# Reading a binding surface: a minibinder for a type I restriction endonuclease

The binder covers a surface formed by helices, strands and loops of the target, a type I restriction endonuclease from Bacillota whose sequence here may be a single domain. Much of this surface is greasy: leucines, isoleucines, methionines and the rings of phenylalanine and tyrosine. Arginines and an aspartate add charge, and exposed backbone offers hydrogen bonds. The binder is a 70-residue minibinder, and its second and third helices supply the positions discussed below.

Every structure and every effect on binding described here was calculated; none was measured in the laboratory.

Target sequence: MELQEKMYQLRERIKSLKDNIETEEATKQSFILPFFQVLGYDVFNPLEFVPEFTADVGIKKHEKVDYAILRDGQPIILIEAKSCNEKLEKHDSQLFRYFGTTKSRFAILTNGIEYKFYSDLDQPNVMDSKPFYILNME

Starting binder sequence: RELSFEEAMEAALQADDPFIIVYGIVRYFDDLFRRRARRRRRRRRYDRRIERAYRSLVRFMRRYARRARR

Here is the predicted structure of the unmutated complex.
Amino acid sequence: MELQEKMYQLRERIKSLKDNIETEEATKQSFILPFFQVLGYDVFNPLEFVPEFTADVGIKKHEKVDYAILRDGQPIILIEAKSCNEKLEKHDSQLFRYFGTTKSRFAILTNGIEYKFYSDLDQPNVMDSKPFYILNME
Amino acid sequence: RELSFEEAMEAALQADDPFIIVYGIVRYFDDLFRRRARRRRRRRRYDRRIERAYRSLVRFMRRYARRARR
């Protein structure tokens, strides 16, 4: 099945279920993880797609991002999730702080419907203040 | 046949299809990291070429997003 067909199927799933989903965990399971599966990630392999990722020192105690994609033990993509009922903020301070403590060059903020993509093109290792791309799944 | 990374990014720019664009972006970052882990000298030259192409793509998409907001 081609990428586009799978994404259109997920779009229809989101339209059919969003009014029945009220929590972040339900959003992750029903919308967000399937999105990354369509992109070709093994979301159930904790060596590649790590839930509740915690970086090293310098982060607030108990703070974590919802997922990280790892290669050779290093985070390359950071993912912060919100409930599909929440509007995404213009700037997510938790994701911004976390980005600066890892070697990742790529961060995604999403509520399962909207996906905001950030890099560090303005300053190395500093998350850009604006996303370079925004995807809407509706 | 499978598209190379460069072919996928070029197709994403031409198609103006958000799913193809997102796939190209995600594949670029993932592939860049894997290539850096393989070979020292050849990896560096290849990474620089990929990095330049990616930066052009990202700058184009940032301009596109600003125009679409008007």

Each candidate is compared with the working design, the best version so far.

## 1. Candidate 1: positions 25, 33, 58 and 65

The first substitutions were p.Ile25Leu and p.Phe33His on binder helix 2, with p.Val58Leu and p.Ala65Gln on helix 3. The starting binder had no dependable predicted placement, so the old residues' contacts could not be read.

Together, the four were computed to be strongly favorable, and all were carried forward. In the model, binder His33 lay against target Arg71 and Ile76, Leu58 against Leu121 and Phe132, and Leu25 lightly against Phe106 and Phe132. Gln65 met Tyr133 and Ile134 and hydrogen-bonded to the backbone of Ile134. A plausible reason is that greasy and polar side chains each found matching partners, though the four effects cannot be separated.

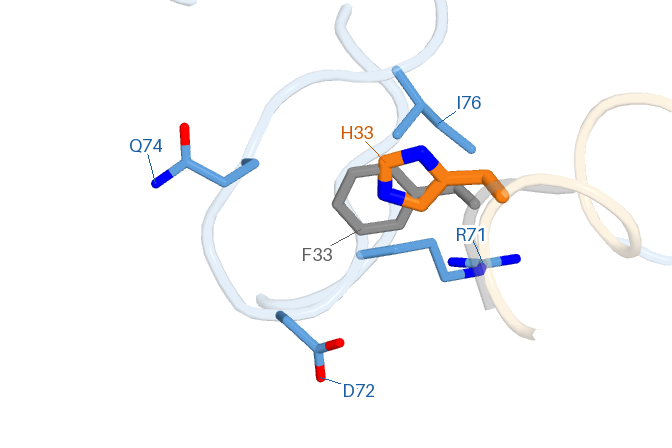
Close-up of p.Phe33His, with the old side chain in gray, the new one in orange and target residues Arg71, Asp72, Gln74 and Ile76 in blue. The close-ups each come from a single predicted structure, whose polar contacts are dashed; the text follows the consensus of the predictions, so the two can differ.

## 2. Candidate 2: positions 29, 32 and 37

Next came p.Phe29Ile, p.Leu32Trp and p.Ala37Arg, all on binder helix 2. Phe29 had packed against target Ile76, Ile77, Arg105 and Phe106. Leu32 had no steady partner, and Ala37 only grazed Asp72.

Predicted affinity fell sharply, so the working design stayed as it was. Ile29 kept only Phe106, and Trp32 made slight contact with Arg105. Arg37 formed a salt bridge with target Asp72, as opposite charges can. The contacts do not show which substitution was responsible.

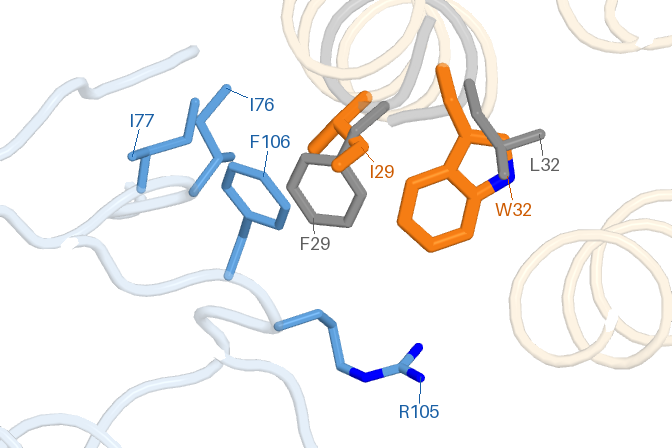
Close-up of p.Phe29Ile and p.Leu32Trp, with target residues Ile76, Ile77, Arg105 and Phe106.

## 3. Candidate 3: positions 19, 26, 29 and 62

This candidate combined p.Phe19Gly, p.Val26Leu, p.Phe29Ile and p.Arg62Ala. Binder Phe19 sat among target Met7, Tyr8, Arg11, Leu135 and Met137; Val26 touched Tyr41 and Phe106; Phe29 had the partners described above. On helix 3, Arg62 packed on Leu121, Pro131 and Phe132, formed salt bridges with Asp122 and Asp128, and shared a backbone-to-backbone hydrogen bond with Phe132.

The combination was computed to be strongly unfavorable and was set aside. The model no longer placed the binder dependably, so no new contacts can be described. Glycine has no side chain to fill the space Phe19 occupied, which probably contributed.

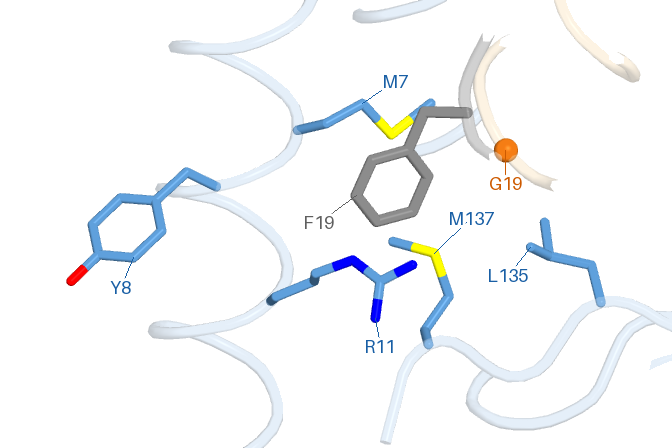
Close-up of p.Phe19Gly, with target residues Met7, Tyr8, Arg11, Leu135 and Met137.

## 4. Candidate 4: positions 19, 21 and 62

Here p.Phe19Gly was joined by p.Ile21Thr and p.Arg62Gly. Phe19 and Arg62 had the same target contacts as before, while binder Ile21 packed against target Tyr133.

Computed binding went down by a large margin, and the working design was kept. Again there was no reliable placement from which to read contacts. The likely problem is lost greasy surface: glycine removes a ring, and threonine is more polar than isoleucine. The share due to each substitution is unknown.

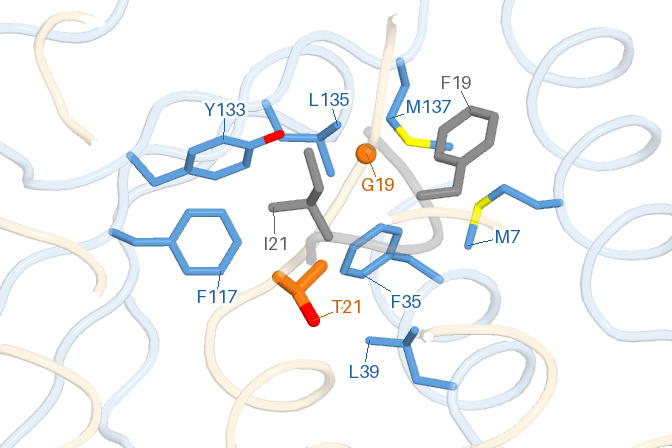
Close-up of p.Phe19Gly and p.Ile21Thr, with target residues Met7, Phe35, Leu39, Phe117, Tyr133, Leu135 and Met137.

## 5. Candidate 5: positions 29, 54 and 62

The substitutions were p.Phe29Ile, p.Tyr54Met and p.Arg62Ala. Phe29 packed on target Ile76, Ile77, Arg105 and Phe106, Tyr54 brushed Phe106, and Arg62 held its packing, salt bridges and backbone link to Phe132.

This set is expected to help, by a clear margin, and all three joined the working design. Ile29 retained Ile76, Ile77 and Phe106. Met54 packed on Arg105 and Phe106, and Ala62 kept the backbone hydrogen bond and some packing with Phe132. Elsewhere, binder Leu25 now reached Phe117 and Phe132. Methionine's long, greasy side chain may suit the Phe106 area better than tyrosine did, although the gain belongs to the set.

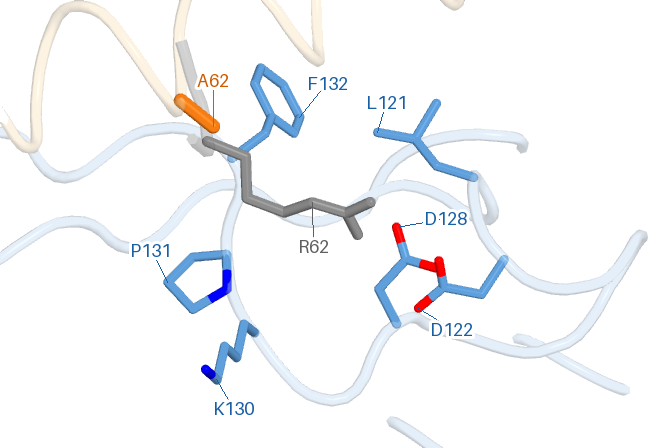
Close-up of p.Arg62Ala, with target residues Leu121, Asp122, Asp128, Lys130, Pro131 and Phe132.

## 6. Candidate 6: positions 20, 33, 55 and 65

Four binder residues changed: p.Ile20Tyr, p.His33Ser, p.Arg55Trp and p.Gln65Phe. Ile20 touched target Gln4. His33 packed on Arg71, Gln74 and Ile76, with hydrogen bonds to Asp72 and to the backbone of Arg71. Arg55 packed on Leu121 and hydrogen-bonded to its backbone, despite lying near the like-charged Arg105. Gln65 packed on Tyr133 and Ile134, with a hydrogen bond to the latter's backbone.

Predicted affinity dropped steeply, leaving the working design unchanged. The whole binder shifted: Trp55 now met Met7 and Leu135, Phe65 met Ile76, Ile77 and Phe106, Ser33 only skimmed Phe132, and Tyr20 had no steady partner. The loss of several polar links probably helped unsettle the original arrangement.

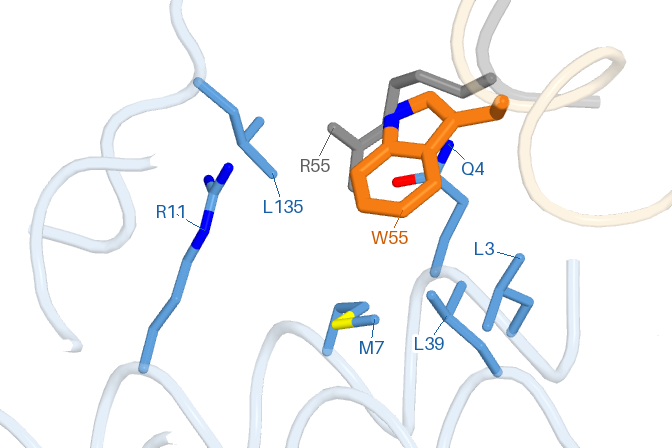
Close-up of p.Arg55Trp, with the old binder laid onto the new pose and target residues Leu3, Gln4, Met7, Arg11, Leu39 and Leu135.

## 7. Candidate 7: positions 18, 21 and 22

This candidate carried p.Pro18Asp, p.Ile21Asp and p.Val22Ile. In the working design, Pro18 packed on target Leu135, Ile21 on Tyr133, and Val22 on Leu39, Phe117, Tyr133 and Leu135.

It was computed to be strongly unfavorable and was not adopted. No dependable placement remained. Two negative charges in a greasy area are a likely cause; the part played by Ile22 cannot be judged.

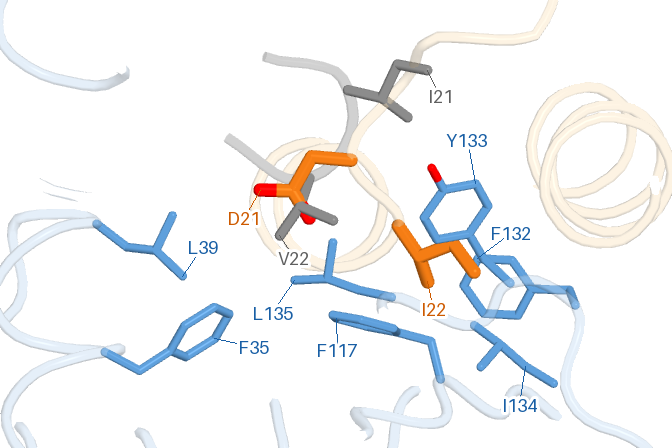
Close-up of p.Val22Ile and p.Ile21Asp, with the variant laid onto the earlier design's pose and target residues Phe35, Leu39, Phe117, Phe132, Tyr133, Ile134 and Leu135.

## 8. Candidate 8: positions 21, 25 and 51

The trio was p.Ile21Met, p.Leu25Ile and p.Glu51Gln. Ile21 packed on target Tyr133, Leu25 on Phe117 and Phe132, and Glu51 formed a salt bridge with Arg105.

Taken together, these changes are expected to hurt badly, and the working design stood. Met21 still touched Tyr133, and Gln51 exchanged the salt bridge for a hydrogen bond to Arg105. Ile25 packed on Phe132 and Tyr133 but no longer on Phe117. That missing contact, a matter of side-chain shape, may have mattered, but the drop is larger than these modest changes readily explain.

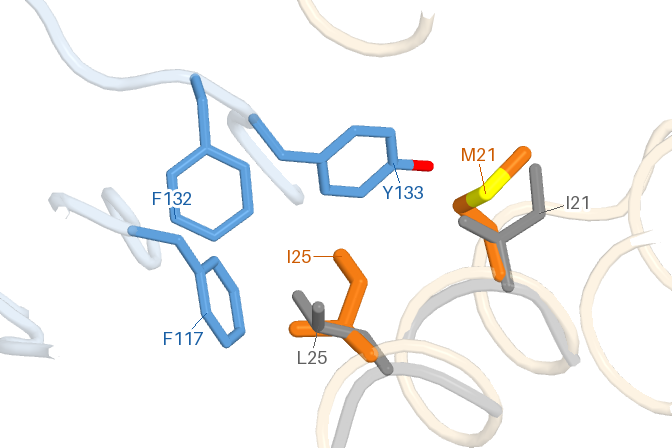
Close-up of p.Leu25Ile and p.Ile21Met, with target residues Phe117, Phe132 and Tyr133.

## 9. Candidate 9: positions 29, 54 and 58

Now p.Ile29Leu, p.Met54Thr and p.Leu58Met were combined. Ile29 packed on target Ile76, Ile77 and Phe106, Met54 on Arg105 and Phe106, and Leu58 on Phe106, Leu121 and Phe132.

Computed binding went down markedly, so none was kept. Leu29 no longer packed on Ile76, and Thr54 only brushed Phe106. Met58 kept its partners and added Ser119. Threonine is shorter and more polar than methionine, which probably weakened the greasy contact at position 54.

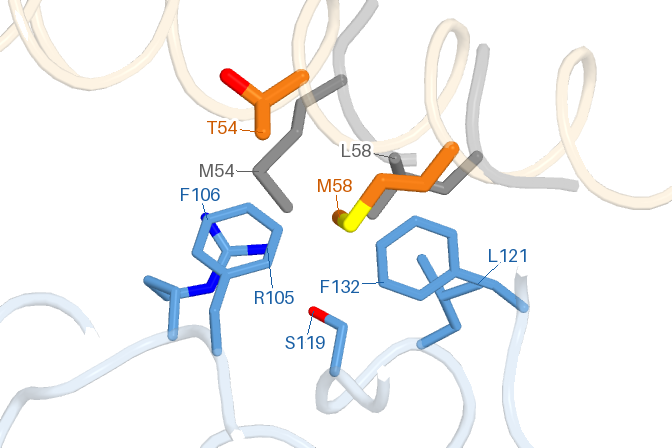
Close-up of p.Leu58Met and p.Met54Thr, with target residues Arg105, Phe106, Ser119, Leu121 and Phe132.

## 10. Candidate 10: positions 18, 19, 59 and 61

The substitutions were p.Pro18Gln, p.Phe19Glu, p.Arg59Gln and p.Met61Ala. Pro18 touched target Leu135, and Phe19 filled its site between Met7, Tyr8, Arg11, Leu135 and Met137. Arg59 packed on Leu121 and hydrogen-bonded to its backbone, while Met61 packed on Phe132 and Tyr133.

A large fall in predicted affinity followed, and the working design was retained. The binder had no dependable placement. Placing a charge at position 19, among mainly greasy neighbors, was probably costly, though four changes came at once.

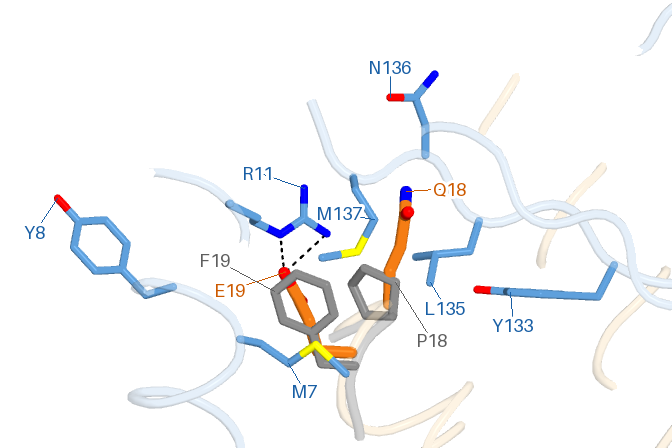
Close-up of p.Phe19Glu and p.Pro18Gln, with target residues Met7, Tyr8, Arg11, Tyr133, Leu135, Asn136 and Met137.

## 11. Candidate 11: positions 26, 32 and 51

This time the binder received p.Val26Leu, p.Leu32Trp and p.Glu51Asp. Val26 packed on target Leu39 and Tyr41, Leu32 on Phe106, and Glu51 formed a salt bridge with Arg105.

The set was computed to be clearly favorable, and all three substitutions were carried forward. Leu26 kept both partners, and Trp32 packed on Arg105 as well as Phe106. Asp51, one carbon shorter, barely reached Arg105. Trp32's broad aromatic surface offers a plausible reason for the gain, but no variant isolates it.

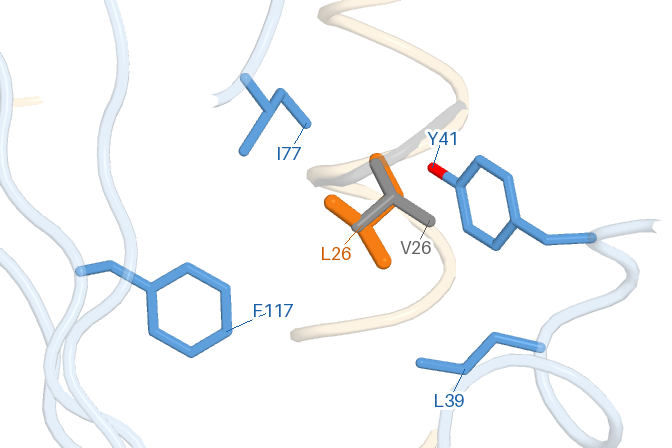
Close-up of p.Val26Leu, with target residues Leu39, Tyr41, Ile77 and Phe117.

## 12. Candidate 12: positions 19, 26, 33 and 59

Four substitutions followed: p.Phe19Asp, p.Leu26Val, p.His33Glu and p.Arg59Ser. Phe19 had its usual greasy partners plus Arg11, Leu26 packed on target Leu39 and Tyr41, His33 on Ile76, and Arg59 hydrogen-bonded to the backbone of Leu121.

Predicted affinity fell a long way, and the working design did not change. Asp19 gained a salt bridge with target Arg11 but otherwise packed only on Met7. Val26 and Glu33 kept their partners, while Ser59 scarcely met Leu121. The new charge pair probably could not repay the greasy contact given up at position 19.

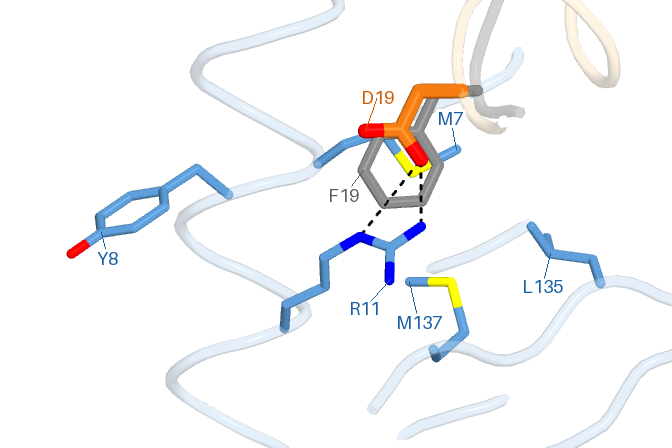
Close-up of p.Phe19Asp, with target residues Met7, Tyr8, Arg11, Leu135 and Met137.

## 13. Candidate 13: positions 25, 29, 62 and 69

The changes were p.Leu25Met, p.Ile29Thr, p.Ala62Ser and p.Arg69Ser. Leu25 packed on target Phe117 and Phe132, Ile29 on Ile77 and Phe106, and Ala62 on Phe132, with a backbone-to-backbone hydrogen bond. Arg69 had no steady target contact.

The combination is expected to hurt severely; it was dropped. Met25 met Phe106 and Phe132 but not Phe117, and Thr29 met Ile76 and Phe106. Ser62 still packed on Phe132 without the backbone bond. Extra polarity at positions 29 and 62 may have weakened this greasy region.

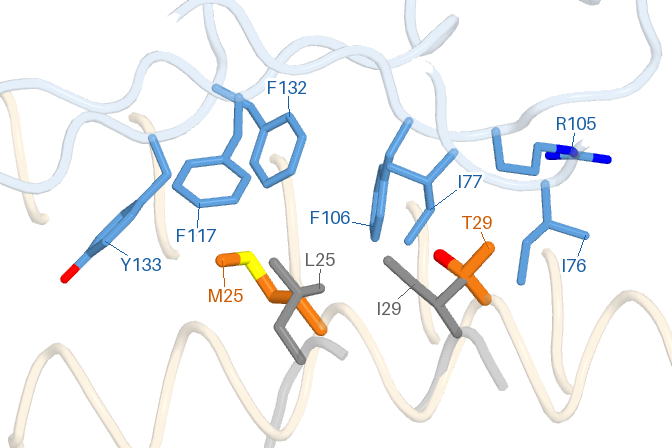
Close-up of p.Leu25Met and p.Ile29Thr, with target residues Ile76, Ile77, Arg105, Phe106, Phe117, Phe132 and Tyr133.

## 14. Candidate 14: positions 10, 30 and 37

Here p.Glu10Ala on binder helix 1 accompanied p.Asp30Glu and p.Ala37Arg on helix 2. Glu10 had no steady partner, Asp30 packed on target Arg71 and formed a salt bridge with it, and Ala37 grazed Asp72.

Computed binding was essentially unchanged, and the working design was kept. Glu30 preserved the salt bridge and added a hydrogen bond to Tyr41, while Arg37 formed a salt bridge with Asp72. Keeping the negative charge at position 30 probably preserved its role; the additional polar contacts brought no predicted gain.

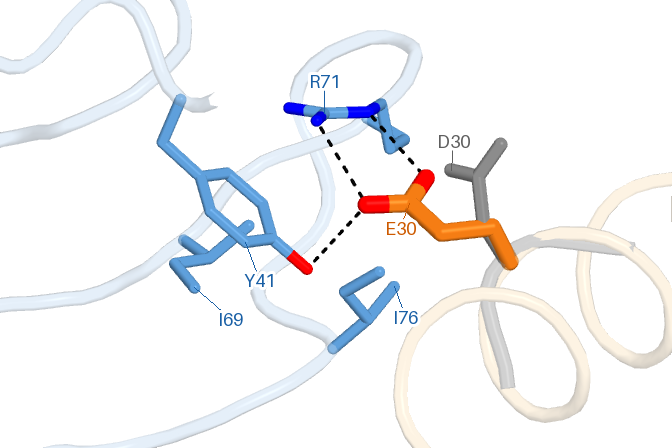
Close-up of p.Asp30Glu, with target residues Tyr41, Ile69, Arg71 and Ile76.

## 15. Candidate 15: positions 30, 43 and 46

Again p.Asp30Glu was present, now with p.Arg43Ser and p.Tyr46Arg on binder helix 3. Asp30 paired with target Arg71; neither Arg43 nor Tyr46 had a steady target contact.

The prediction barely moved, so these changes were not carried forward. Glu30 kept its packing and salt bridge with Arg71 and gained a hydrogen bond to Tyr41. Ser43 and Arg46 remained without steady partners. Conserved charge at position 30 and little target contact at the other two fit the flat result.

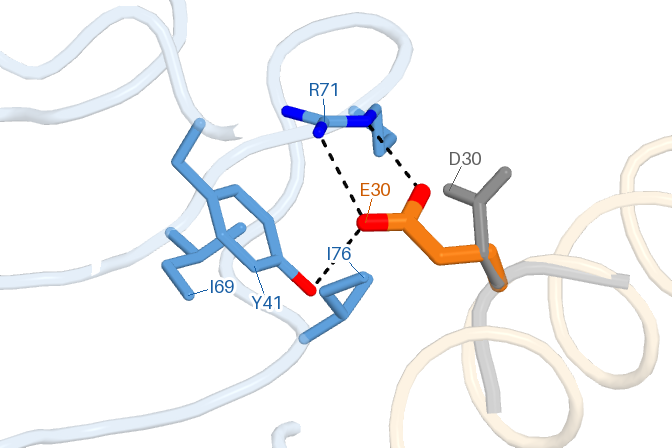
Close-up of p.Asp30Glu in this second combination, with target residues Tyr41, Ile69, Arg71 and Ile76.

## 16. Candidate 16: positions 19, 21 and 61

The next set was p.Phe19Gly, p.Ile21Ser and p.Met61Leu. Phe19 lay against target Met7, Tyr8, Arg11, Leu135 and Met137, Ile21 against Tyr133, and Met61 against Phe132 and Tyr133.

It was computed to be strongly unfavorable, and the working design remained. The model gave no dependable placement. Removing the ring at position 19 and putting a small polar group at 21 probably stripped away useful greasy contact; the effect of Leu61 stays hidden.

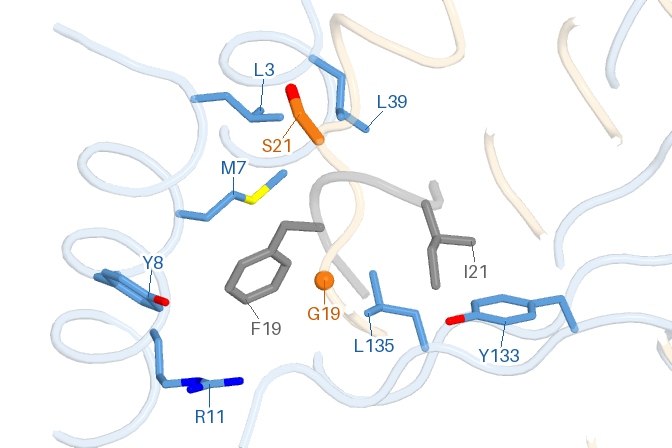
Close-up of p.Phe19Gly and p.Ile21Ser, with the variant laid onto the earlier design's pose and target residues Leu3, Met7, Tyr8, Arg11, Leu39, Tyr133 and Leu135.

## 17. Candidate 17: positions 23, 33 and 69

This candidate held p.Tyr23Val, p.His33Trp and p.Arg69Ile. Tyr23 packed on target Leu3 and Leu39, and His33 on Ile76; Arg69 had no steady target contact.

Predicted affinity fell clearly, though not drastically, and the substitutions were rejected. Trp33 covered Arg71 and Gln74 as well as Ile76, yet Val23 kept only Leu3. Valine's smaller surface may explain part of the decline, since the broader contact at position 33 did not rescue the set.

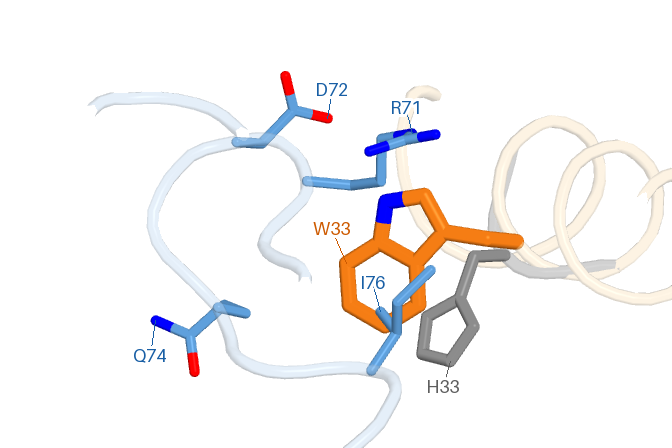
Close-up of p.His33Trp, with target residues Arg71, Asp72, Gln74 and Ile76.

## 18. Candidate 18: positions 25, 58 and 65

The three substitutions were p.Leu25Asp, p.Leu58Ile and p.Gln65Thr. Leu25 packed on target Phe117 and Phe132, and Leu58 on Phe106, Leu121 and Phe132. Gln65 packed on Tyr133 and Ile134 and hydrogen-bonded to the backbone of Ile134.

Computed binding went down heavily, and the working design was left alone. No reliable placement survived. A negative charge at position 25, facing aromatic rings, is a likely contributor, but the three effects cannot be divided.

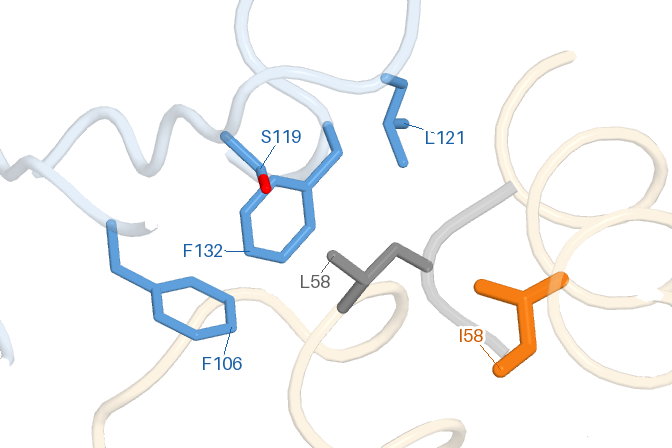
Close-up of p.Leu58Ile, with the variant laid onto the earlier design's pose and target residues Phe106, Ser119, Leu121 and Phe132.

## 19. Candidate 19: positions 19, 22 and 62

Finally, p.Phe19Tyr, p.Val22Leu and p.Ala62Met were tried together. Phe19 had the contacts already described, Val22 packed on target Phe117, Tyr133 and Leu135, and Ala62 packed on Phe132 and shared its backbone hydrogen bond.

The trio is expected to be greatly harmful and was not adopted. Tyr19 hydrogen-bonded to Arg11 and touched Leu3, but no longer packed on Tyr8. Leu22 met Leu39 and Phe117, without Tyr133 or Leu135, and Met62 kept Phe132 without the backbone bond. The larger side chains at 22 and 62 may have disturbed a close fit.

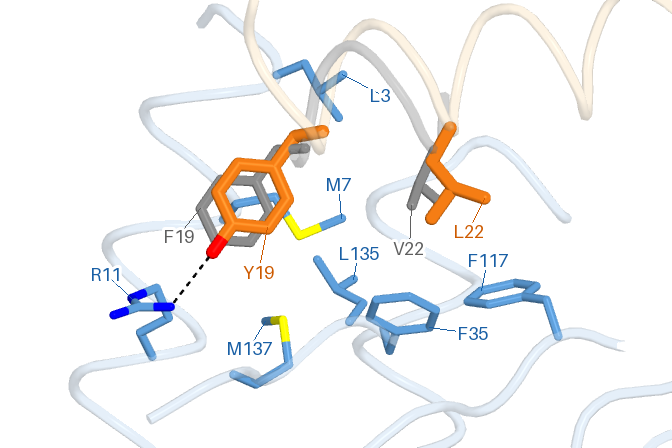
Close-up of p.Phe19Tyr and p.Val22Leu, with target residues Leu3, Met7, Arg11, Phe35, Phe117, Leu135 and Met137.

## The final design

Candidate 11 remained the overall best. It combines the substitutions carried forward from candidates 1, 5 and 11, and its predicted binding is far better than that of the starting binder.

Final binder sequence: RELSFEEAMEAALQADDPFIIVYGLLRYIDDWHRRRARRRRRRRRYDRRIDRAMRSLLRFMARYQRRARR

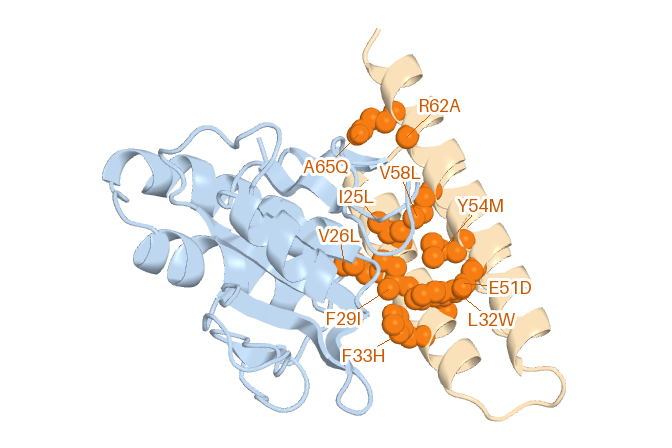
The whole final complex, with the target in pale blue, the binder in pale orange and the side chains that differ from the start as orange spheres.

## What this target wants from a binder

The predictions favor a greasy core on binder helix 2. Phe19 is its clearest element: glycine, acids and even tyrosine there all appeared in sharply weaker candidates, though always with other changes. Ile21, Val22 and Leu25 face target Phe117, Phe132, Tyr133 and Leu135, where the predictions favor keeping these greasy side chains and avoiding acids. Even similar greasy replacements accompanied losses, so shape may matter too.

Around target Phe106, the favored combination is Ile29, Trp32, Met54 and Leu58. Context counts: Ile29 and Trp32 also appeared in candidates that fared badly. Leu26 suits target Leu39 and Tyr41, but valine makes the same contacts, so its own benefit is unproven.

Polar side chains are best matched to particular partners. An acid at position 30 pairs with target Arg71, and aspartate and glutamate seem interchangeable there. Gln65 and Arg59 reach the target's backbone at Ile134 and Leu121, and their replacements came only in weaker sets. His33 is favored over the serine, glutamate and tryptophan tried, with the same caution. At position 62, small alanine leaves room for the backbone bond to Phe132.

What to avoid, on these predictions, is charge or lost bulk in the greasy core, and the assumption that a new salt bridge or a wider contact will pay for it.